# Single replacements in a helical minibinder against ClpS

The starting design was a helical minibinder of 64 residues, and the model could not place it on its target with any confidence. That target was the ATP-dependent Clp protease adapter protein ClpS from Planctomycetota. All structures and binding effects described here were inferred by computation, and none was observed in an experiment.

Target sequence: MRRIRLPEQDSTTSVVVTTTRRPGRKQQGKSTRKRQPRYHVILWNDDHHTYQYVIQMMRNLFGHSVEQGFQIATVVDTRGRAICLTTTREHAELKRDQIHAFGRDPLMQDCQGSMSATIEPEPAAD

Starting design: QEDLDFLFREASYFSKEMKKKGKSEEERIYFRDEFLKVIKANNEEEREESYEELKKKIEEILKQ

Co-folded model of the target and the binder:
Amino acid sequence: MRRIRLPEQDSTTSVVVTTTRRPGRKQQGKSTRKRQPRYHVILWNDDHHTYQYVIQMMRNLFGHSVEQGFQIATVVDTRGRAICLTTTREHAELKRDQIHAFGRDPLMQDCQGSMSATIEPEPAAD
Amino acid sequence: QEDLDFLFREASYFSKEMKKKGKSEEERIYFRDEFLKVIKANNEEEREESYEELKKKIEEILKQ
């Protein structure tokens, strides 16, 4: 009755199959282009936040001056969106997340939470 | 400072009023830049005078 155990030995050669070509992902990808694209952090208007909120947020999260924060606030308000910063992808993702976590505007009774932000790649020079 | 906070509140208020009245993007950008000049005034007296002049202009276009 050893047949049961002996047939399992064939699977050892099949184990080679488990060296599967799982593409461990190596390479790279990137064939690439060594120039990493930069990303814009975009702040979107929602009419539930005051200029004071935006100015404080720009100073606290981006180190912008009061004047820069005011300019960003008015661009968001007049054009619906503004660029807060252009930086590396991971840094832009962090800043987007920080905007989403900044909280509600206590000066606006109907404000329910943070403003919205997105990131988008800076157009390539090519 | 409290004077700057006042100006920020006025800017927010007038921006909302201009949007409600359908003022163009160019008009709103013009007044944005004028508010920036008021904020950058060299002293409180100049800032107050500049603001009062700006306020009159905004109120006039809001009547249209």

Each mutant carried one replacement in the binder and was compared with the current lead, meaning the best design up to that point.

## Binder helix 2

The L36Y replacement left computed binding about where it was. Neither the leucine design nor the tyrosine mutant had a reliable pose, so no contacts could be assigned, and the comparison said little about what this position needs. The starting design remained the current lead.

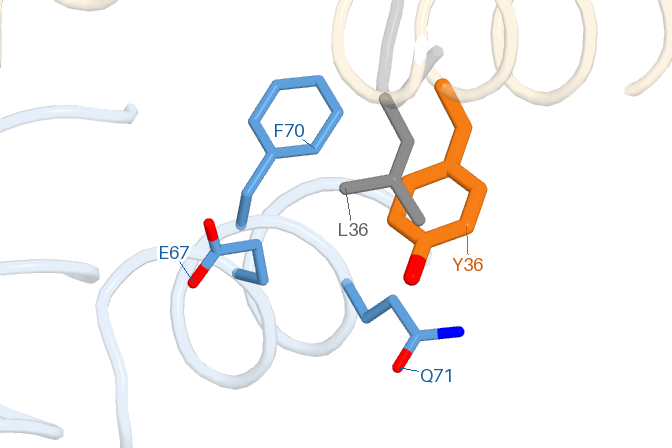
The L36Y replacement near target E67, F70 and Q71, with the old side chain in gray, the new one in orange and target residues in blue, as in all close-ups. These views use one predicted model apiece and draw its polar contacts as dashes; the description keeps to bonds found in a majority of the models.

With R32Q, the binder was far more likely to bind, by the model. A well-defined pose emerged, in which the new Q32 formed hydrogen bonds to target Y51 and T78 and lay against target T74. Glutamine is shorter than arginine and uncharged, and its amide can both donate and accept hydrogen bonds, which plausibly suited this cluster of hydroxyl-bearing side chains. Without a dependable pose for the arginine design, what R32 had done remained unclear. This mutant became the current lead.

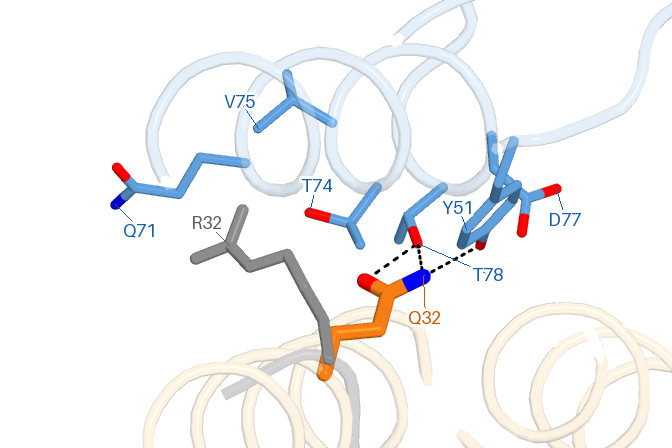
The R32Q replacement with target Y51, T74, D77 and T78.

R28P was computed to be strongly unfavorable. Binder R28 had formed a salt bridge with target D77 and rested on target T78, whereas the proline mutant could no longer be placed reliably. Proline lacks the backbone amide hydrogen that a helix uses for its internal hydrogen bonds, so distortion of helix 2 may have mattered more than the missing charge. The replacement was discarded.

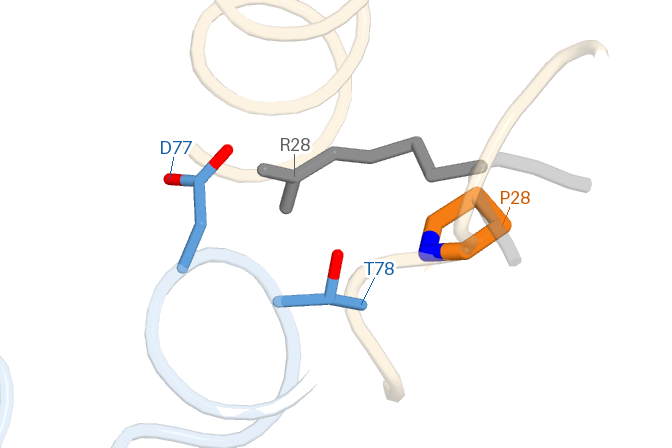
The R28P mutant laid onto the earlier design's pose, with target D77 and T78.

## The surface around target F70

The F8H mutant was predicted to bind much more weakly. In the current lead, F8 of binder helix 1 sat against target Q52, I55, V66 and F70, a largely nonpolar patch. With histidine there, the model lost confidence in the pose. The smaller, more polar ring probably covered this patch poorly and brought in nitrogens that are costly to bury without partners. F8 was retained.

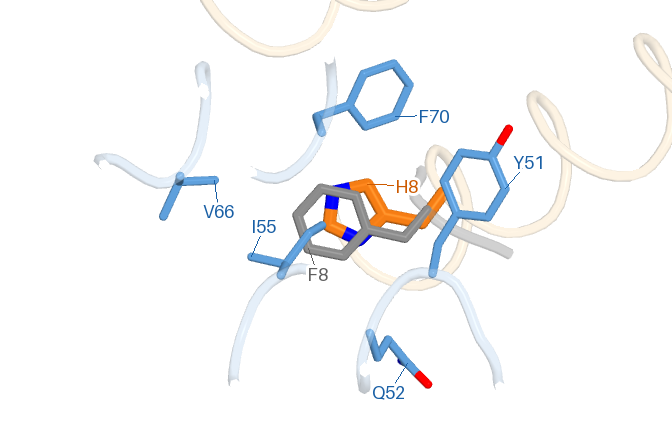
The F8H replacement with target Q52, I55, V66 and F70.

Computed binding went down sharply with L36K. Binder L36 had lain across target E67, F70 and Q71. The lysine still touched F70 and made a hydrogen bond to Q71, but it lost the contact with E67 and formed no salt bridge to it. Elsewhere, binder K19 gained a salt bridge to target D77, while binder R28 and I29 came away from target T78 and R79, respectively. The new polar contacts apparently did not make up for the loss of a nonpolar side chain beside F70, and the leucine stayed.

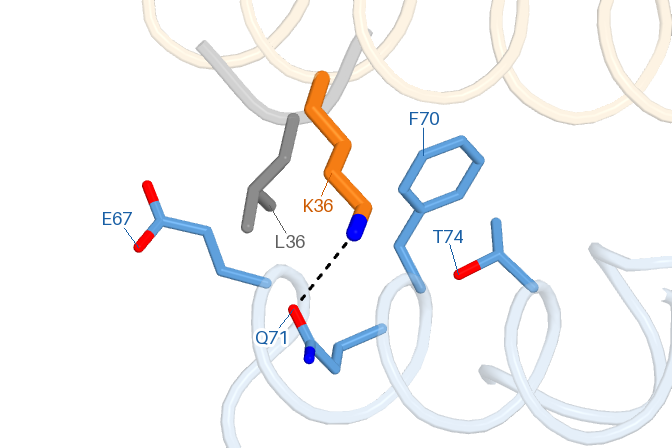
The L36K replacement with target E67, F70, Q71 and T74.

## Binder position 29 and target T78

I29M was computed to be favorable. The isoleucine had contacted target T78 and R79, while the methionine kept T78 and exchanged R79 for the nonpolar V75. Isoleucine branches close to the backbone, and the longer, more flexible methionine may have settled more easily along this target helix. The current lead now carried R32Q and I29M.

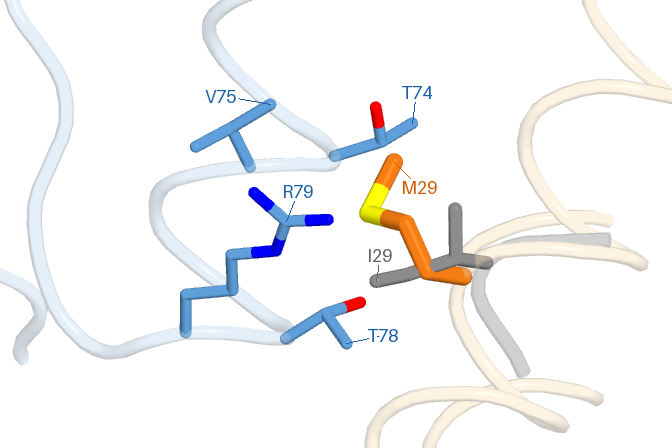
The I29M replacement with target T74, V75, T78 and R79.

Introducing M29H made the binder less likely to bind, by the model. Like the methionine, the histidine touched target V75 and T78, and it added contact with R79 and a hydrogen bond to T78. Binder R28 also gained a salt bridge and a backbone hydrogen bond with target D77. These gains did not explain the decline, although a rigid ring may have fitted the site less comfortably than a flexible chain. M29 was kept.

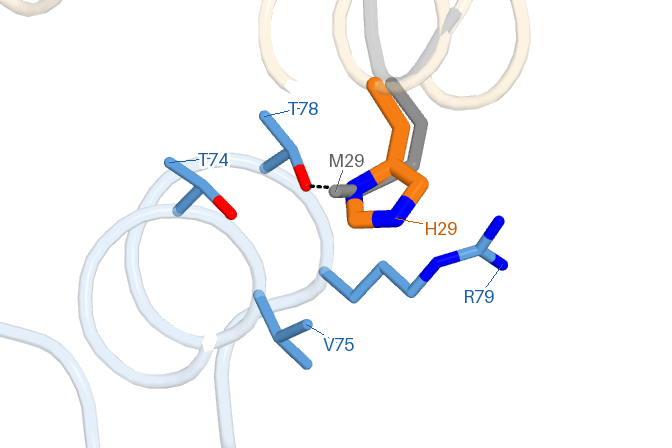
The M29H replacement with target V75, T78 and R79.

## Binder helix 1 and the stretch around target Y51

For F8L, computed binding went down by a wide margin. The leucine kept contact with target Q52, I55 and F70 and picked up Y51, but it did not reach V66 as the phenylalanine had. Binder A11 lost its contact with target Y51, and binder F35 lost its contact with target F70. A new backbone hydrogen bond from binder D5 to target Q52 and a salt bridge between binder K40 and target E67 did not compensate. Together with F8H, this suggested that the patch needed a large ring as well as nonpolar character. The current lead was unchanged.

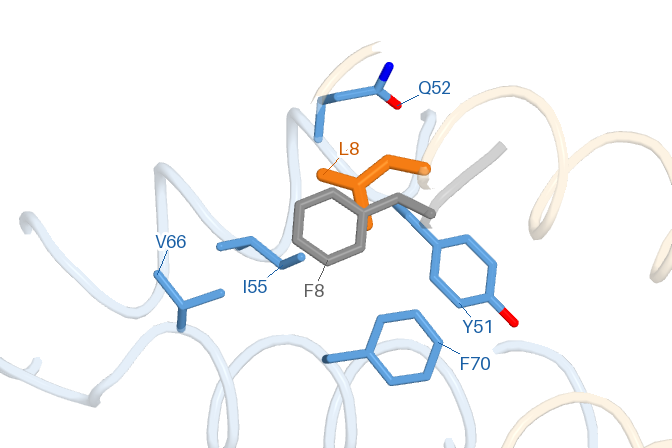
The F8L replacement with target Y51, Q52, I55, V66 and F70.

The S12Q mutant was predicted to bind more tightly. The serine had touched only target Y51. The glutamine extended to T50 as well and formed hydrogen bonds with the backbone of target H49 and Y51, where a loop leads into a helix. Its extra length probably let it cover a surface that serine could not reach. S12Q joined R32Q and I29M in the current lead.

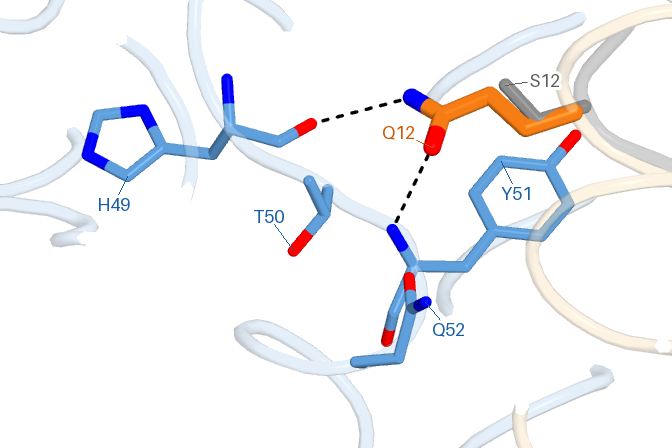
The S12Q replacement with target H49, T50 and Y51.

Q12N proved strongly unfavorable in the computation. Asparagine has the same amide as glutamine on a chain shorter by one carbon, and it retained only the contact with target Y51, losing T50 and the backbone hydrogen bonds. Farther away, binder M29 gained contact with target R79 and binder R28 lost target T78. The amide was apparently of little use without the reach, and the glutamine was kept.

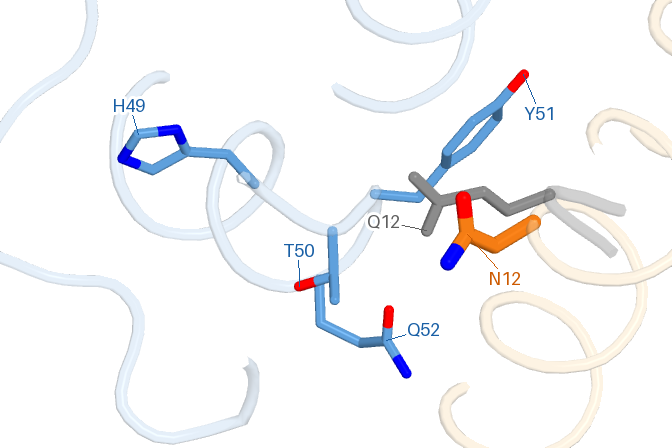
The Q12N replacement with target H49, T50, Y51 and Q52.

## The start of binder helix 2 and target R79

E26D made no appreciable difference to computed binding. The glutamate had no persistent contact with the target, whereas the aspartate formed a salt bridge with target R79, which binder M29 now also touched. Salt bridges exposed to water often contribute little, which may be why this one brought no gain. The replacement was not adopted.

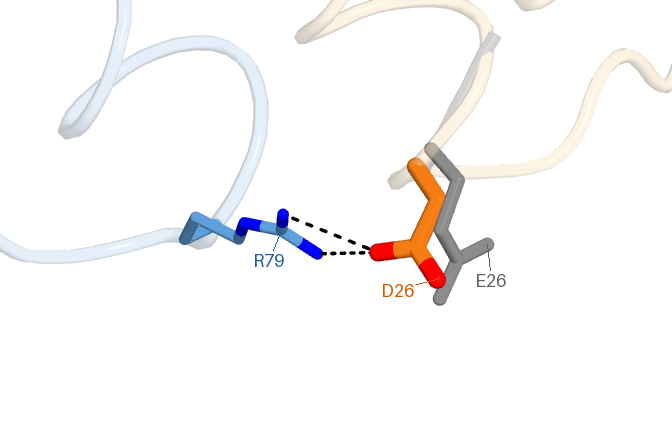
The E26D replacement with target R79.

The E25R mutant was about as likely to bind as the current lead, by the model. Reversing the charge removed the salt bridge between binder E25 and target R79. The arginine instead lay along target T78 and R79 and formed a hydrogen bond to the backbone of T78, while binder R28 lost target T78 and binder M29 lost target V75. These changes may have offset one another, and a negative charge did not appear essential here. E25 remained.

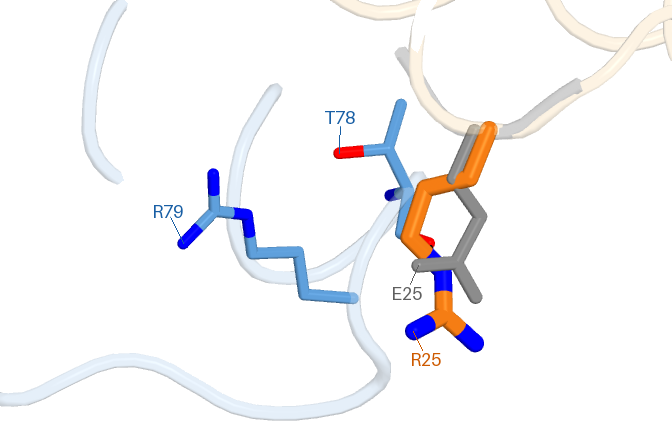
The E25R replacement with target T78 and R79.

M29E was computed to be roughly neutral. In the current lead, the methionine contacted target T74, V75 and T78. The glutamate gave up T74 and V75, but it lay against T78 and R79, with a hydrogen bond to the former and a salt bridge to the latter. Binder E25 also moved into closer contact with target R79. Polar contacts thus seemed able to stand in for nonpolar ones, and the two residues that fared best here shared a flexible chain with no branch near the backbone. The methionine stayed in place.

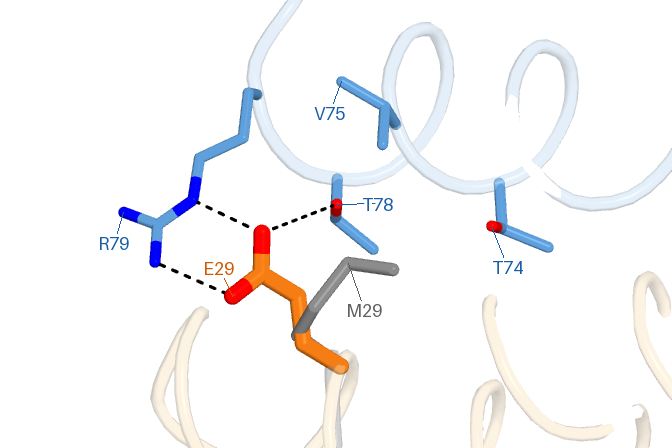
The M29E replacement with target T74, V75, T78 and R79.

## Binder side chains facing target D47, T50, Q52 and D77

Computed binding held steady with S15T. Binder S15 had formed a hydrogen bond to target D77, while the threonine only grazed target Y51, D77 and T78. Target T78 gained a contact from binder E25 and a hydrogen bond from binder Q32. Either the serine's bond was worth little or these additions balanced its loss. The serine was retained.

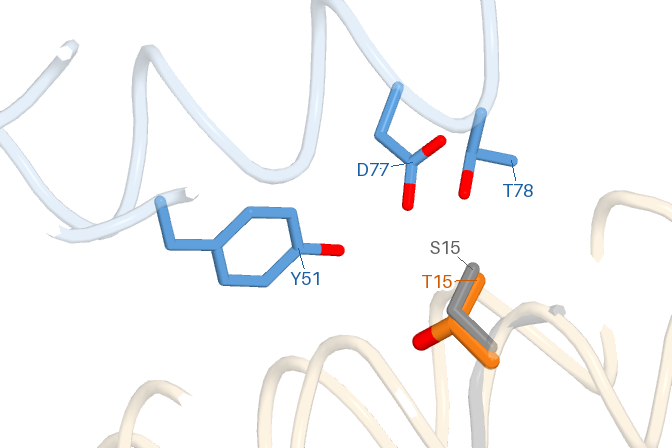
The S15T replacement with target Y51, D77 and T78.

R9K was predicted to bind about as tightly as the current lead. Both side chains merely brushed target Q52, so exchanging one long, positive residue for another altered little at the interface. It was not carried forward.

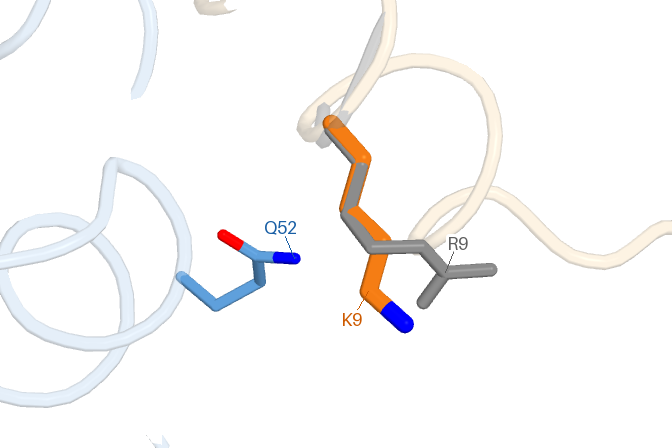
The R9K replacement with target Q52.

With Q12M, the likelihood of binding was essentially unchanged, by the model. The methionine could not reproduce the glutamine's hydrogen bonds to the backbone of target H49 and Y51, yet it preserved the contacts with T50 and Y51. Since serine and asparagine both fell short of T50 and fared worse than glutamine, length appeared to matter more here than hydrogen bonding. The current lead kept Q12.

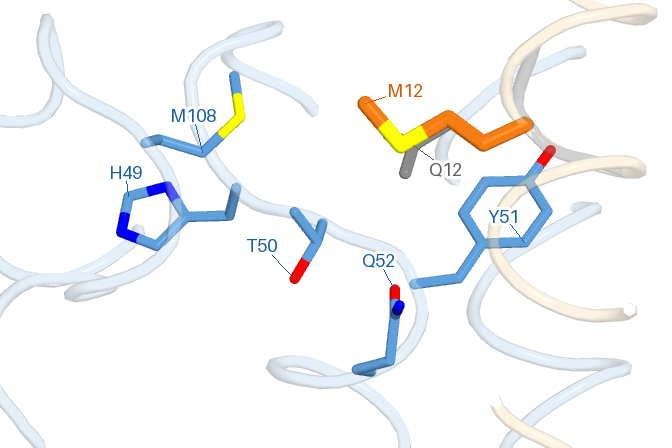
The Q12M replacement with target H49, T50, Y51 and M108.

The K16Y replacement was neither favorable nor unfavorable in the computation. The lysine had made only glancing contact with target D47, and the tyrosine found no lasting partner. An aromatic ring presumably offered nothing at a position with so little target surface within reach. K16 was left as it was.

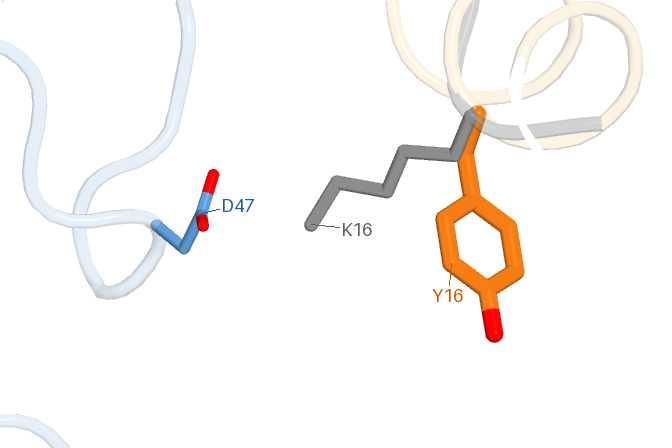
The K16Y replacement with target D47.

For R28M, computed binding stayed at about the same level. The methionine kept the arginine's contact with target T78 but lost its salt bridge to target D77. Binder K19 took over at D77, lying against it with a salt bridge and a hydrogen bond to its backbone. Binder M29 lost target V75, and binder Q32 lost its hydrogen bond to target Y51. The arginine was therefore replaceable, at least with a lysine nearby, which supported helix distortion as the explanation for R28P. The current lead stood.

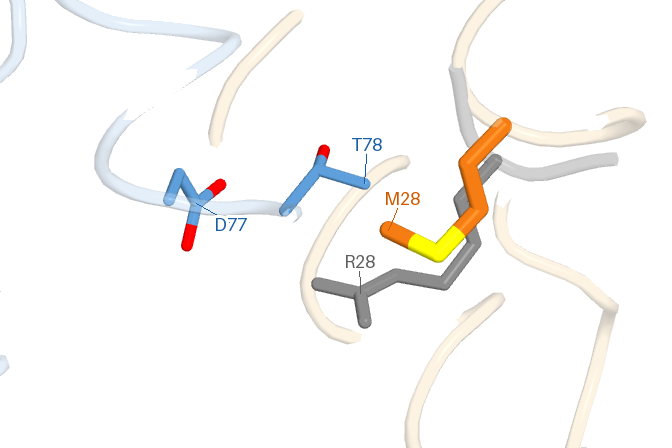
The R28M replacement with target D77 and T78.

## The complete interface

The best design overall carried S12Q, I29M and R32Q. It had a confidently modelled interface and was far more likely to bind than the starting design, by the model.

Final design: QEDLDFLFREAQYFSKEMKKKGKSEEERMYFQDEFLKVIKANNEEEREESYEELKKKIEEILKQ

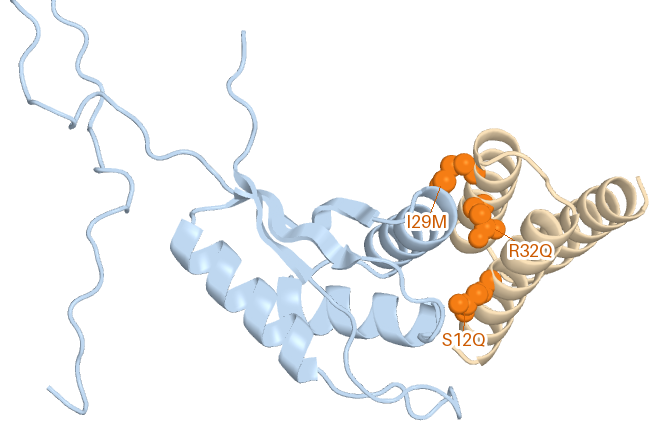
The whole final complex, with the target in pale blue, the binder in pale orange and the side chains that differ from the start as orange spheres.

The predictions favored nonpolar cover over target F70, supplied by binder F8, A11, F35, L36 and I39, with binder K40 alongside at target E67. Position 8 did best with phenylalanine, which also reached target I55 and V66, and position 36 did much better with leucine than with lysine. Binder F35, I39, A11 and K40 were never varied, so their roles rested on contacts alone.

Beside this patch, the predictions favored glutamine at binder position 32, against target Y51 and T74, which gave the only large gain. Position 12 called for a side chain long enough to span target T50 and Y51, either glutamine or methionine. Position 29 suited a flexible residue near target T78, either methionine or glutamate. Binder positions 9, 15, 16, 25 and 26 tolerated the replacements tried, position 28 accepted methionine, and extra salt bridges to target D77 or R79 did not by themselves raise computed binding.

By the same predictions, the choices to avoid in the binder were a smaller or more polar residue at 8, a short side chain at 12, proline at 28, histidine or isoleucine at 29, arginine at 32 and lysine at 36.